# Nanobody design against a Spirochaetales stress responsive protein

The surface that the nanobody covers on this target, a stress responsive protein from Spirochaetales, combines a helical patch with neighbouring strands and loops. It mixes charged, polar and hydrophobic side chains.

Target sequence: MISHNVFFELKNDSEEAVSKLISECHKYLKPIEGIIYFIAGSMHEEHDRDVNVRDYHVATHVTFRNQEAHDKYQIHPLHNEFAERNKDNWKSVRVFDWLPDYNC

Starting nanobody (VHH): DVQLVESGGGLVHPGGSLRLSCAASGRTSGIYVMGWFRQAPGKDREFVAAIRWSSGSTYYADSVQGRFTISRDNDKNSVYLQMNSLKPEDTAVYYCAAHAFYYEGDRGLSANYWGRGTQVTVSS

Backbone model:
């Protein structure tokens, strides 16, 4: 299993733009095969301690079955359409990939 | 930007072989994965094969497993698809695809690229 987490900072960060990107994640990314678990949402504004990373607007969490599922996802036509439709509003995109521990 | 140019398509008899090439040019240092999709008339594009650039790990659709082999040439920024034991159902336009990451200043960007495609026809 691979945990793939993406944090989008938007140029236009209006509530409408945030909601649109989340909707696009569900429409174009969620249907891609090889995903065990998918969730997308907005930054939790009320968590504002110094340790909280707050310089993003939308996050996605994707758990892939394996490395093959991850690599196919990255070149999938739906992933391409998601990127082409939305990339002009991305100020930054940060990716945190990690390996879930099977024995916990 | 990355430009992808496919070549090597053509007409071949069933049971025959073809080798497709895809050359990448431009900002190629960020390429993470490259692969092939195909589209038959009236159908959606379907996955054929992919190669992870850094590790060389390969992936195949069930329909081509054991018949097709994807490979890379890092020096030429190219991927190849060796297609053996070709069948009429392999007839399609074959598209090269790539996924890349790069930076513009402090901004991380990702992009997907597609070639124009090359026709493969398997016919008696």
């Amino acid at each position: 299993m691979i945990s793939h987490n993406v944090f989008f900072e938007l140029k236009n960060d209006s509530e409408e733009a945030v909601s649109k990107l989340i909707s696009e994640c569900h429409k174009y990314l969620k249907p891609i095969e090889g995903i065990i678990y998918f969730i997308a949402g907005s930054m939790h504004e009320e968590h504002d301690r110094d340790v909280n990373v707050r310089d993003y607007h939308v996050a996605t969490h994707v758990t892939f079955r394996n490395q093959e599922a991850h690599d196919k996802y990255q070149i999938h036509p739906l992933h391409n359409e998601f990127a082409e439709r939305n990339k002009d509003n991305w100020k930054s995109v940060r990716v945190f990939d990690w390996l879930p521990d099977y024995n916990c | 930007d990355v430009q992808l140019v496919e070549s090597g398509g053509g007409l071949v008899h069933p049971g025959g072989s073809l080798r497709l090439s895809c050359a990448a040019s431009g900002r190629t240092s960020g390429i993470y994965v490259m692969g092939w999709f195909r589209q038959a008339p009236g159908k959606d594009r379907e996955f054929v094969a992919a190669i992870r650039w850094s590790s060389g790990s390969t992936y195949y659709a069930d329909s081509v497993q054991g018949r097709f082999t994807i490979s890379r040439d890092n020096d030429k920024n190219s991927v190849y698809l060796q297609m053996n034991s070709l069948k009429p159902e392999d007839t399609a336009v074959y598209y090269c695809a790539a996924h890349a990451f790069y930076y513009e200043g402090d901004r991380g960007l990702s992009a997907n690229y597609w070639g124009r495609g090359t026709q493969v026809t398997v016919s008696s």

Every structure and binding outcome here comes from computation, not experiment. Residues are numbered sequentially along each chain, not by an antibody scheme, and belong to the binder unless marked as the target's. Each candidate is compared with its parent, the best design so far. The first parent is the starting nanobody, which has no reliable pose on the target.

## 1. Y32E/V33F

Tyr32 and Val33 lie in CDR1, and their contacts in the parent are unknown. Provided Y32E/V33F is present, the binder's hold on the target is predicted to loosen. Adding an acid and enlarging its neighbour yields no reliable pose either, so contacts cannot explain the result.

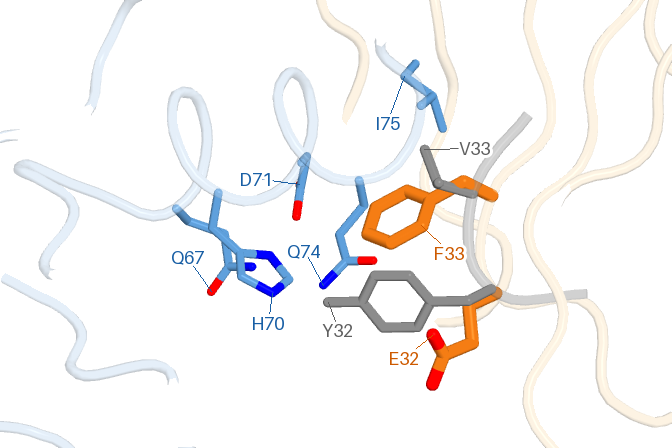
Y32E/V33F near target Gln67, His70, Asp71, Gln74 and Ile75, with old side chains gray, new ones orange and target residues blue. These views use one predicted model apiece and draw its polar contacts as dashes; the text goes by what most predictions agree on, which may be fewer bonds.

## 2. H99Q/N112Y

His99 and Asn112 are polar CDR3 residues with no assignable partners in the parent. H99Q/N112Y is a predicted loss for binding. With an amide at 99 and a large ring at 112, the binder still cannot be placed with confidence, and the cause stays open.

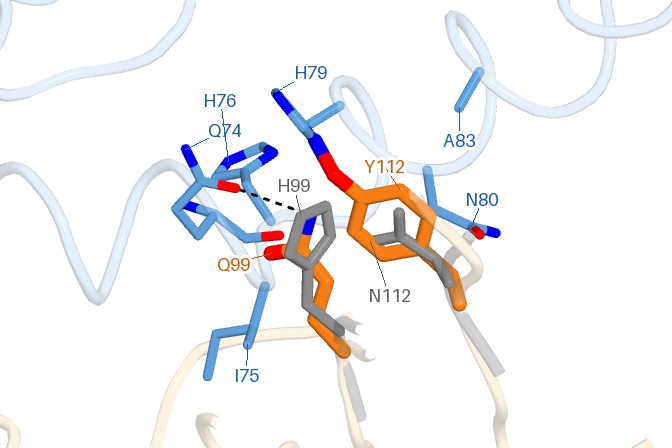
H99Q/N112Y with target Gln74, Ile75, His76, His79, Asn80 and Ala83.

## 3. H99N/G108I

This candidate changes His99 and Gly108 in CDR3, again without known contacts. Against the target, it is a computed regression from the parent. Isoleucine restricts a backbone that glycine leaves flexible, but there is no dependable pose to show whether that matters.

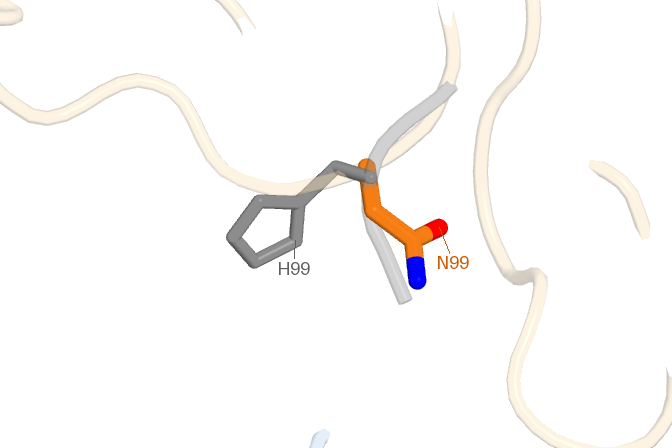
H99N, with the old binder laid onto the new pose and no target residue close enough to draw.

## 4. G108N/S110F

Gly108 and Ser110 are small CDR3 residues whose partners in the parent are undefined. Regarding the target, the G108N/S110F variant is predicted to be a far better binder, and it becomes the parent.

A well-defined pose appears. The backbone of Asn108 hydrogen-bonds to the backbone of target Val93, and Phe110 rests against the same valine. The ring plausibly supplies a hydrophobic anchor that serine cannot, although the two substitutions are not tested separately.

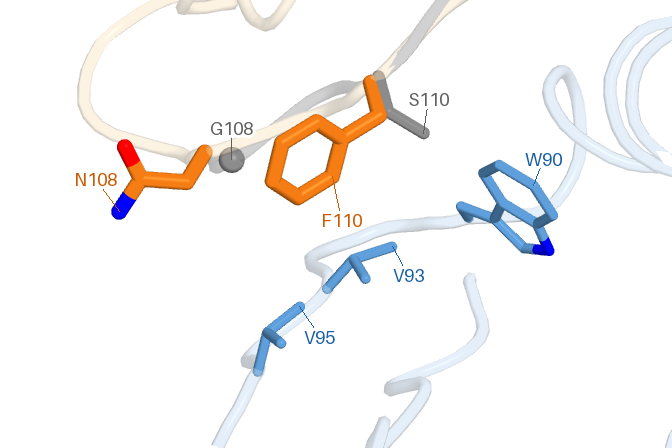
G108N/S110F with target Trp90, Val93 and Val95.

## 5. F101Y/N108G

In CDR3, Phe101 has no lasting target contact, while Asn108 makes the backbone bond to target Val93. Provided F101Y/N108G is present, the binder's hold is expected to tighten greatly. This candidate becomes the parent, carrying F101Y and S110F forward with glycine restored at 108.

Gly108 keeps the backbone bond, which therefore needs no asparagine side chain, and Tyr101 still makes no steady contact. The contacts do not explain the gain. Glycine may fit the strand with less strain, or tyrosine may help shape the loop.

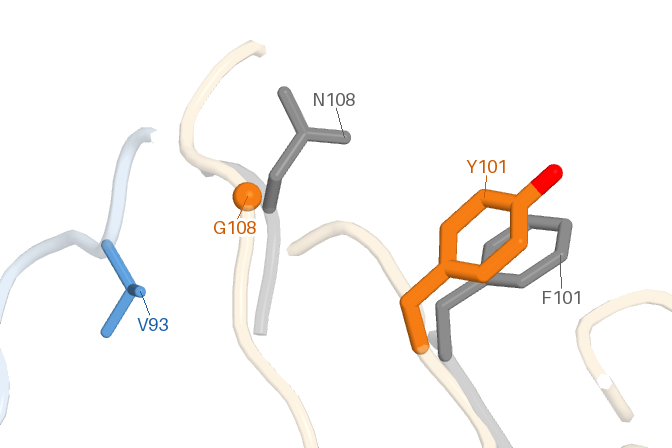
F101Y/N108G with target Val93.

## 6. W53R/A111G

Neither Trp53 in CDR2 nor Ala111 in CDR3 touches the target consistently. W53R/A111G is binding-neutral in the prediction, and the parent stays. Arg53 and Gly111 also lack steady partners, which probably explains why even an aromatic-to-charged swap is tolerated.

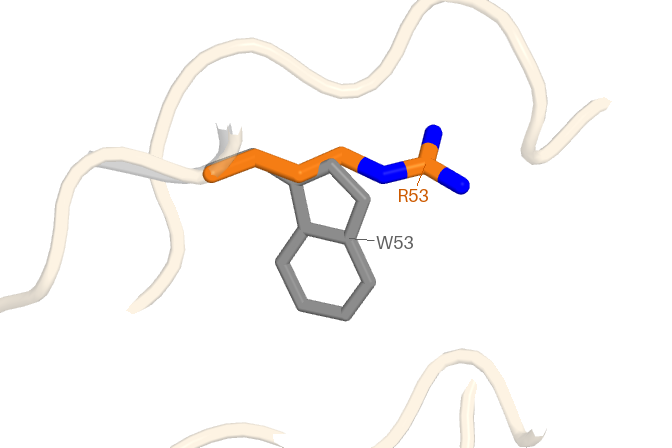
W53R, with no target residue close enough to draw.

## 7. A97S/G108H

In CDR3, Ala97 grazes target Ile75 and Gly108 bonds to the backbone of target Val93. The candidate is a large computed regression from the parent. No reliable pose remains. Histidine may crowd the backbone pairing, or a polar serine may disturb the base of the loop.

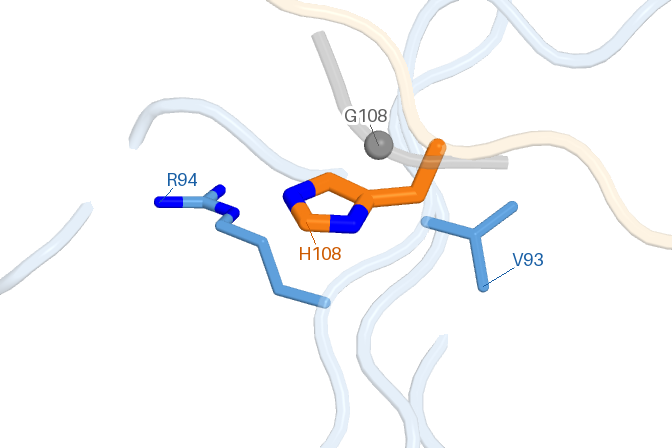
G108H with target Val93 and Arg94.

## 8. R52Q/R107Q

Arg52 in CDR2 lies against target Gln67 and forms a salt bridge with target Asp71. Arg107 in CDR3 bridges to target Glu9 and touches target Lys91 and Ser92. The R52Q/R107Q variant is modelled to bind about as well as the parent, which is retained.

Both salt bridges disappear, but Gln52 touches target Asp71 and Gln107 touches target Ser92. Long polar side chains seem sufficient, and removing the like charge beside target Lys91 may offset part of the cost.

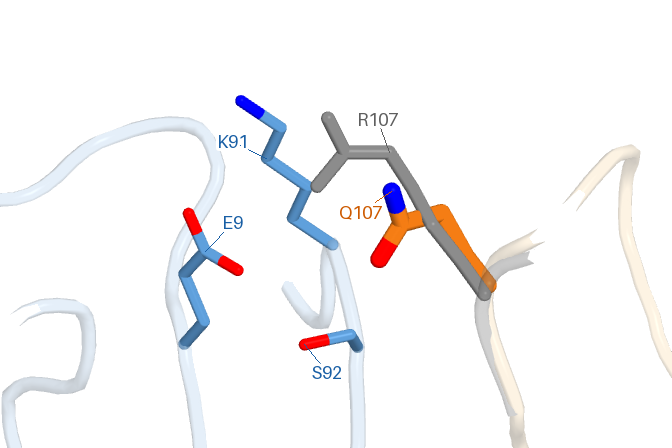
R107Q with target Glu9, Lys91 and Ser92.

## 9. Y59N/G108V

Tyr59 in CDR2 sits against target Glu68 and Asp71 and hydrogen-bonds to the latter, while Gly108 pairs with target Val93. With Y59N/G108V present, the binder's hold is predicted to loosen sharply. Its placement becomes uncertain. Asparagine lacks tyrosine's reach, and branched valine may distort the backbone pairing, so either could be responsible.

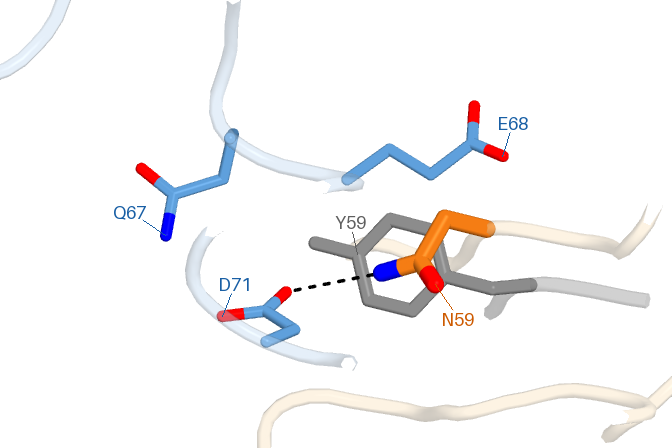
Y59N with target Gln67, Glu68 and Asp71.

## 10. R52Y/R107N

Arg52 and Arg107 form the salt bridges to target Asp71 and Glu9, respectively. R52Y/R107N is a large predicted loss for binding, leaving no trustworthy pose. Because the glutamine pair is tolerated, lost charge alone is an unlikely cause. A rigid ring at 52 or a shorter amide at 107 may be the poor fit.

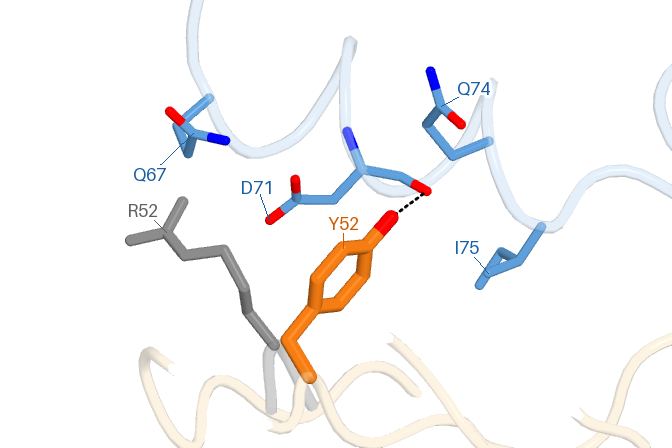
R52Y with target Gln67, Asp71, Gln74 and Ile75.

## 11. Y32W/F110L

Tyr32 hydrogen-bonds to target Gln67 and Asp71 and leans on target His70 and Asp71. Phe110 nestles among target Phe8, His79, Trp90 and Val93. Against the target, this candidate is a computed regression from the parent.

Trp32 keeps the packing without the hydrogen bonds, and Leu110 reaches only target Val93. His99 loses its bond to the backbone of target Gln74, although Phe37 gains contact with target His76 and Arg52 bonds to target Gln67. Leucine probably underfills the aromatic pocket, but the change at 32 may contribute.

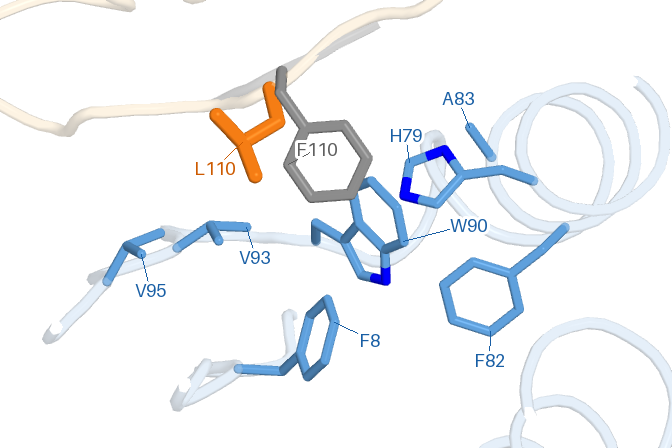
F110L with target Phe8, His79, Phe82, Ala83, Trp90, Val93 and Val95.

## 12. Y59I/R107K

Tyr59 contacts target Glu68 and Asp71, while Arg107 contacts target Glu9, Lys91 and Ser92. The Y59I/R107K variant is predicted to be a worse binder than the parent.

Ile59 touches both acids and target Lys72, but cannot hydrogen-bond to target Asp71. Lys107 keeps the salt bridge and the contact with target Ser92, and Phe37 picks up target His76. The missing tyrosine hydroxyl is a plausible cost, though it is not isolated.

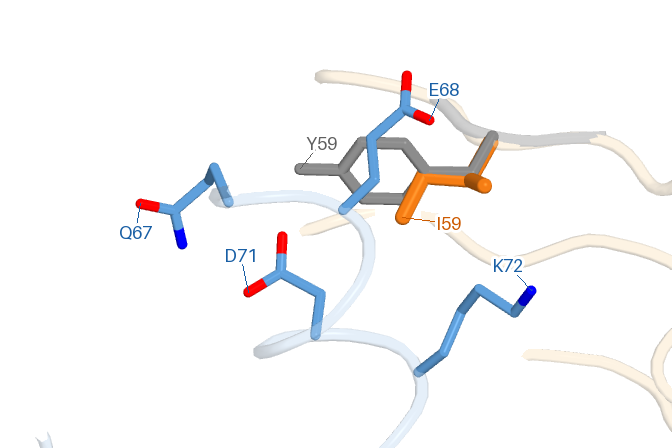
Y59I with target Gln67, Glu68, Asp71 and Lys72.

## 13. G35S/R52A

Gly35 in CDR1 just brushes target Ile75, and Arg52 engages target Gln67 and Asp71. Provided G35S/R52A is present, the modelled hold loosens greatly.

The binder shifts, leaving Ser35 without a steady partner and Ala52 only grazing target Ile75. Tyr32 loses its hydrogen bonds and its contact with target His70, and now touches target Gln74. Phe47 meets target Pro77, and Ser55 bonds to target Asp71. A gap at 52 or added bulk at 35 may unseat the binder from the helical patch.

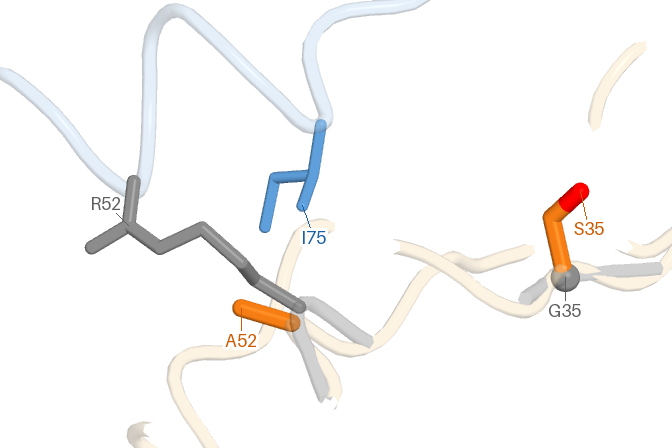
G35S/R52A near target Ile75, with the old binder laid onto the new pose.

## 14. A98F/Y113F

In CDR3, Ala98 and Tyr113 make marginal contact with target Ile75 and Asn80, respectively. A98F/Y113F is a computed loss for binding. Both new rings remain marginal, while Tyr32 gains target Gln74 and Phe110 loses target Phe8. The effect may be indirect, with a reshaped loop seating Phe110 less well.

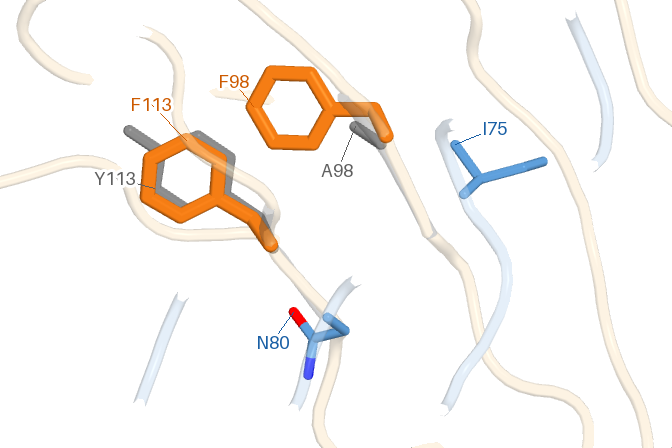
A98F/Y113F with target Ile75 and Asn80.

## 15. Y32L/R107K

Tyr32 engages target Gln67, His70 and Asp71, and Arg107 bridges to target Glu9. The prediction for this candidate shows essentially no change from the parent, which stays.

Leu32 has no steady contact, but Val33 and Arg52 now press against target Asp71, perhaps compensating. Lys107 preserves the salt bridge and touches target Ser92. Its tolerance here points toward Y59I as the likelier cause in candidate 12.

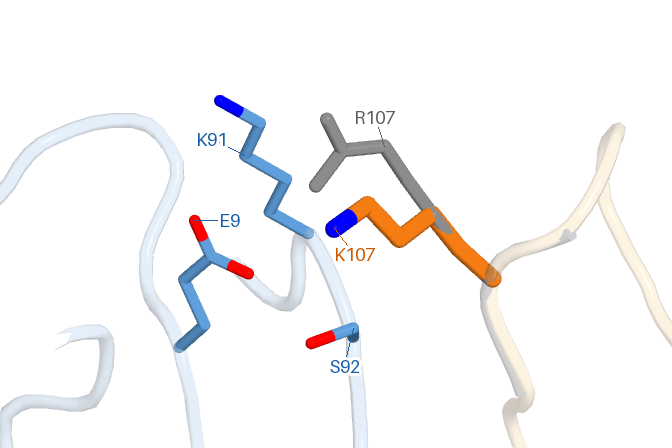
R107K with target Glu9, Lys91 and Ser92.

## 16. A97S/N112S

Ala97 skims target Ile75. Asn112 hydrogen-bonds to target His79 and the backbone of target Gln74, and lies against target His79 and Asn80. Regarding the target, the A97S/N112S variant is expected to be a far worse binder than the parent.

The pose moves. Ser97 has no steady contact, and Ser112 touches and bonds to target Asn80 alone. Tyr32 loses its hydrogen bonds and trades target His70 for target Gln74, while Phe47 and His99 meet target Ile75. Serine may be too short to replace the Asn112 network, but A97S also appears in candidate 7 and could be damaging itself.

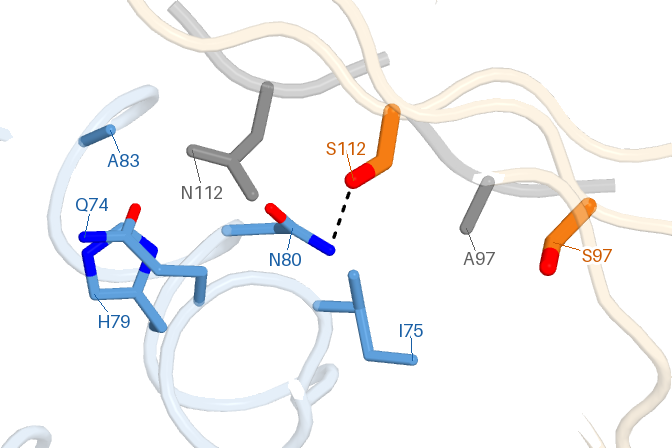
A97S/N112S with target Gln74, Ile75, His79, Asn80 and Ala83.

## 17. Y59M/L109V

Tyr59 contacts target Glu68 and Asp71, and Leu109 in CDR3 rests on target Trp90 and Ser92. With Y59M/L109V present, the binder's hold is predicted to loosen greatly. No dependable pose survives. Methionine lacks the hydroxyl that bonds to target Asp71, and valine is shorter than leucine, so both ends of the interface may suffer.

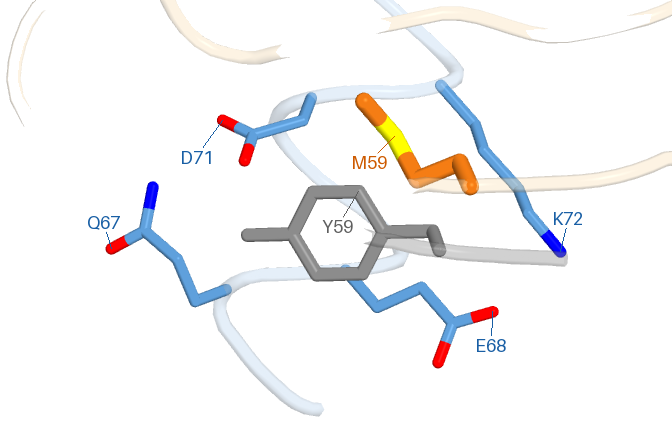
Y59M with target Gln67, Glu68, Asp71 and Lys72.

## What this target wants from a binder

The best design is candidate 5, which differs from the start by F101Y/S110F. It has a confidently modelled interface and far better predicted binding.

Final sequence: DVQLVESGGGLVHPGGSLRLSCAASGRTSGIYVMGWFRQAPGKDREFVAAIRWSSGSTYYADSVQGRFTISRDNDKNSVYLQMNSLKPEDTAVYYCAAHAYYYEGDRGLFANYWGRGTQVTVSS

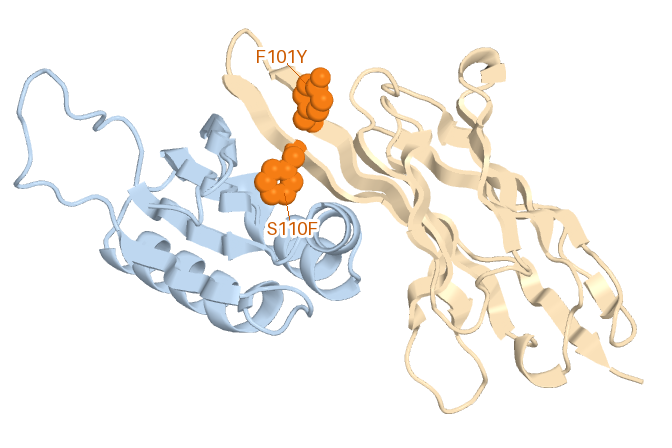
The final complex, with the target pale blue, the binder pale orange and the F101Y/S110F side chains as orange spheres.

Along the strands, the predictions favor an aromatic ring at 110 to fill the pocket formed by target Phe8, His79, Trp90 and Val93. Beside it, they favor leucine at 109 against target Trp90 and glycine at 108 for backbone pairing with target Val93, though asparagine can also make that bond. Tyr101 is retained without a clear contact role.

On the helical patch, the favored design uses Tyr59 to bond to target Asp71, His99 to bond to target Gln74, and Asn112 to link target Gln74 and His79. Val33 and the framework residues Phe37, Phe47 and Trp114 provide hydrophobic cover for target Lys72, Ile75 and Pro77. Positions 52 and 107 appear to need long polar side chains more than positive charge, while 32, 53 and 111 tolerate some change.

The predictions disfavor replacing Tyr59, shrinking 109, 110 or 112, placing branched or ring side chains at 108, using alanine or tyrosine at 52, and enlarging the small residues at 35, 97 and 98. Each of these cautions is inferred from paired substitutions.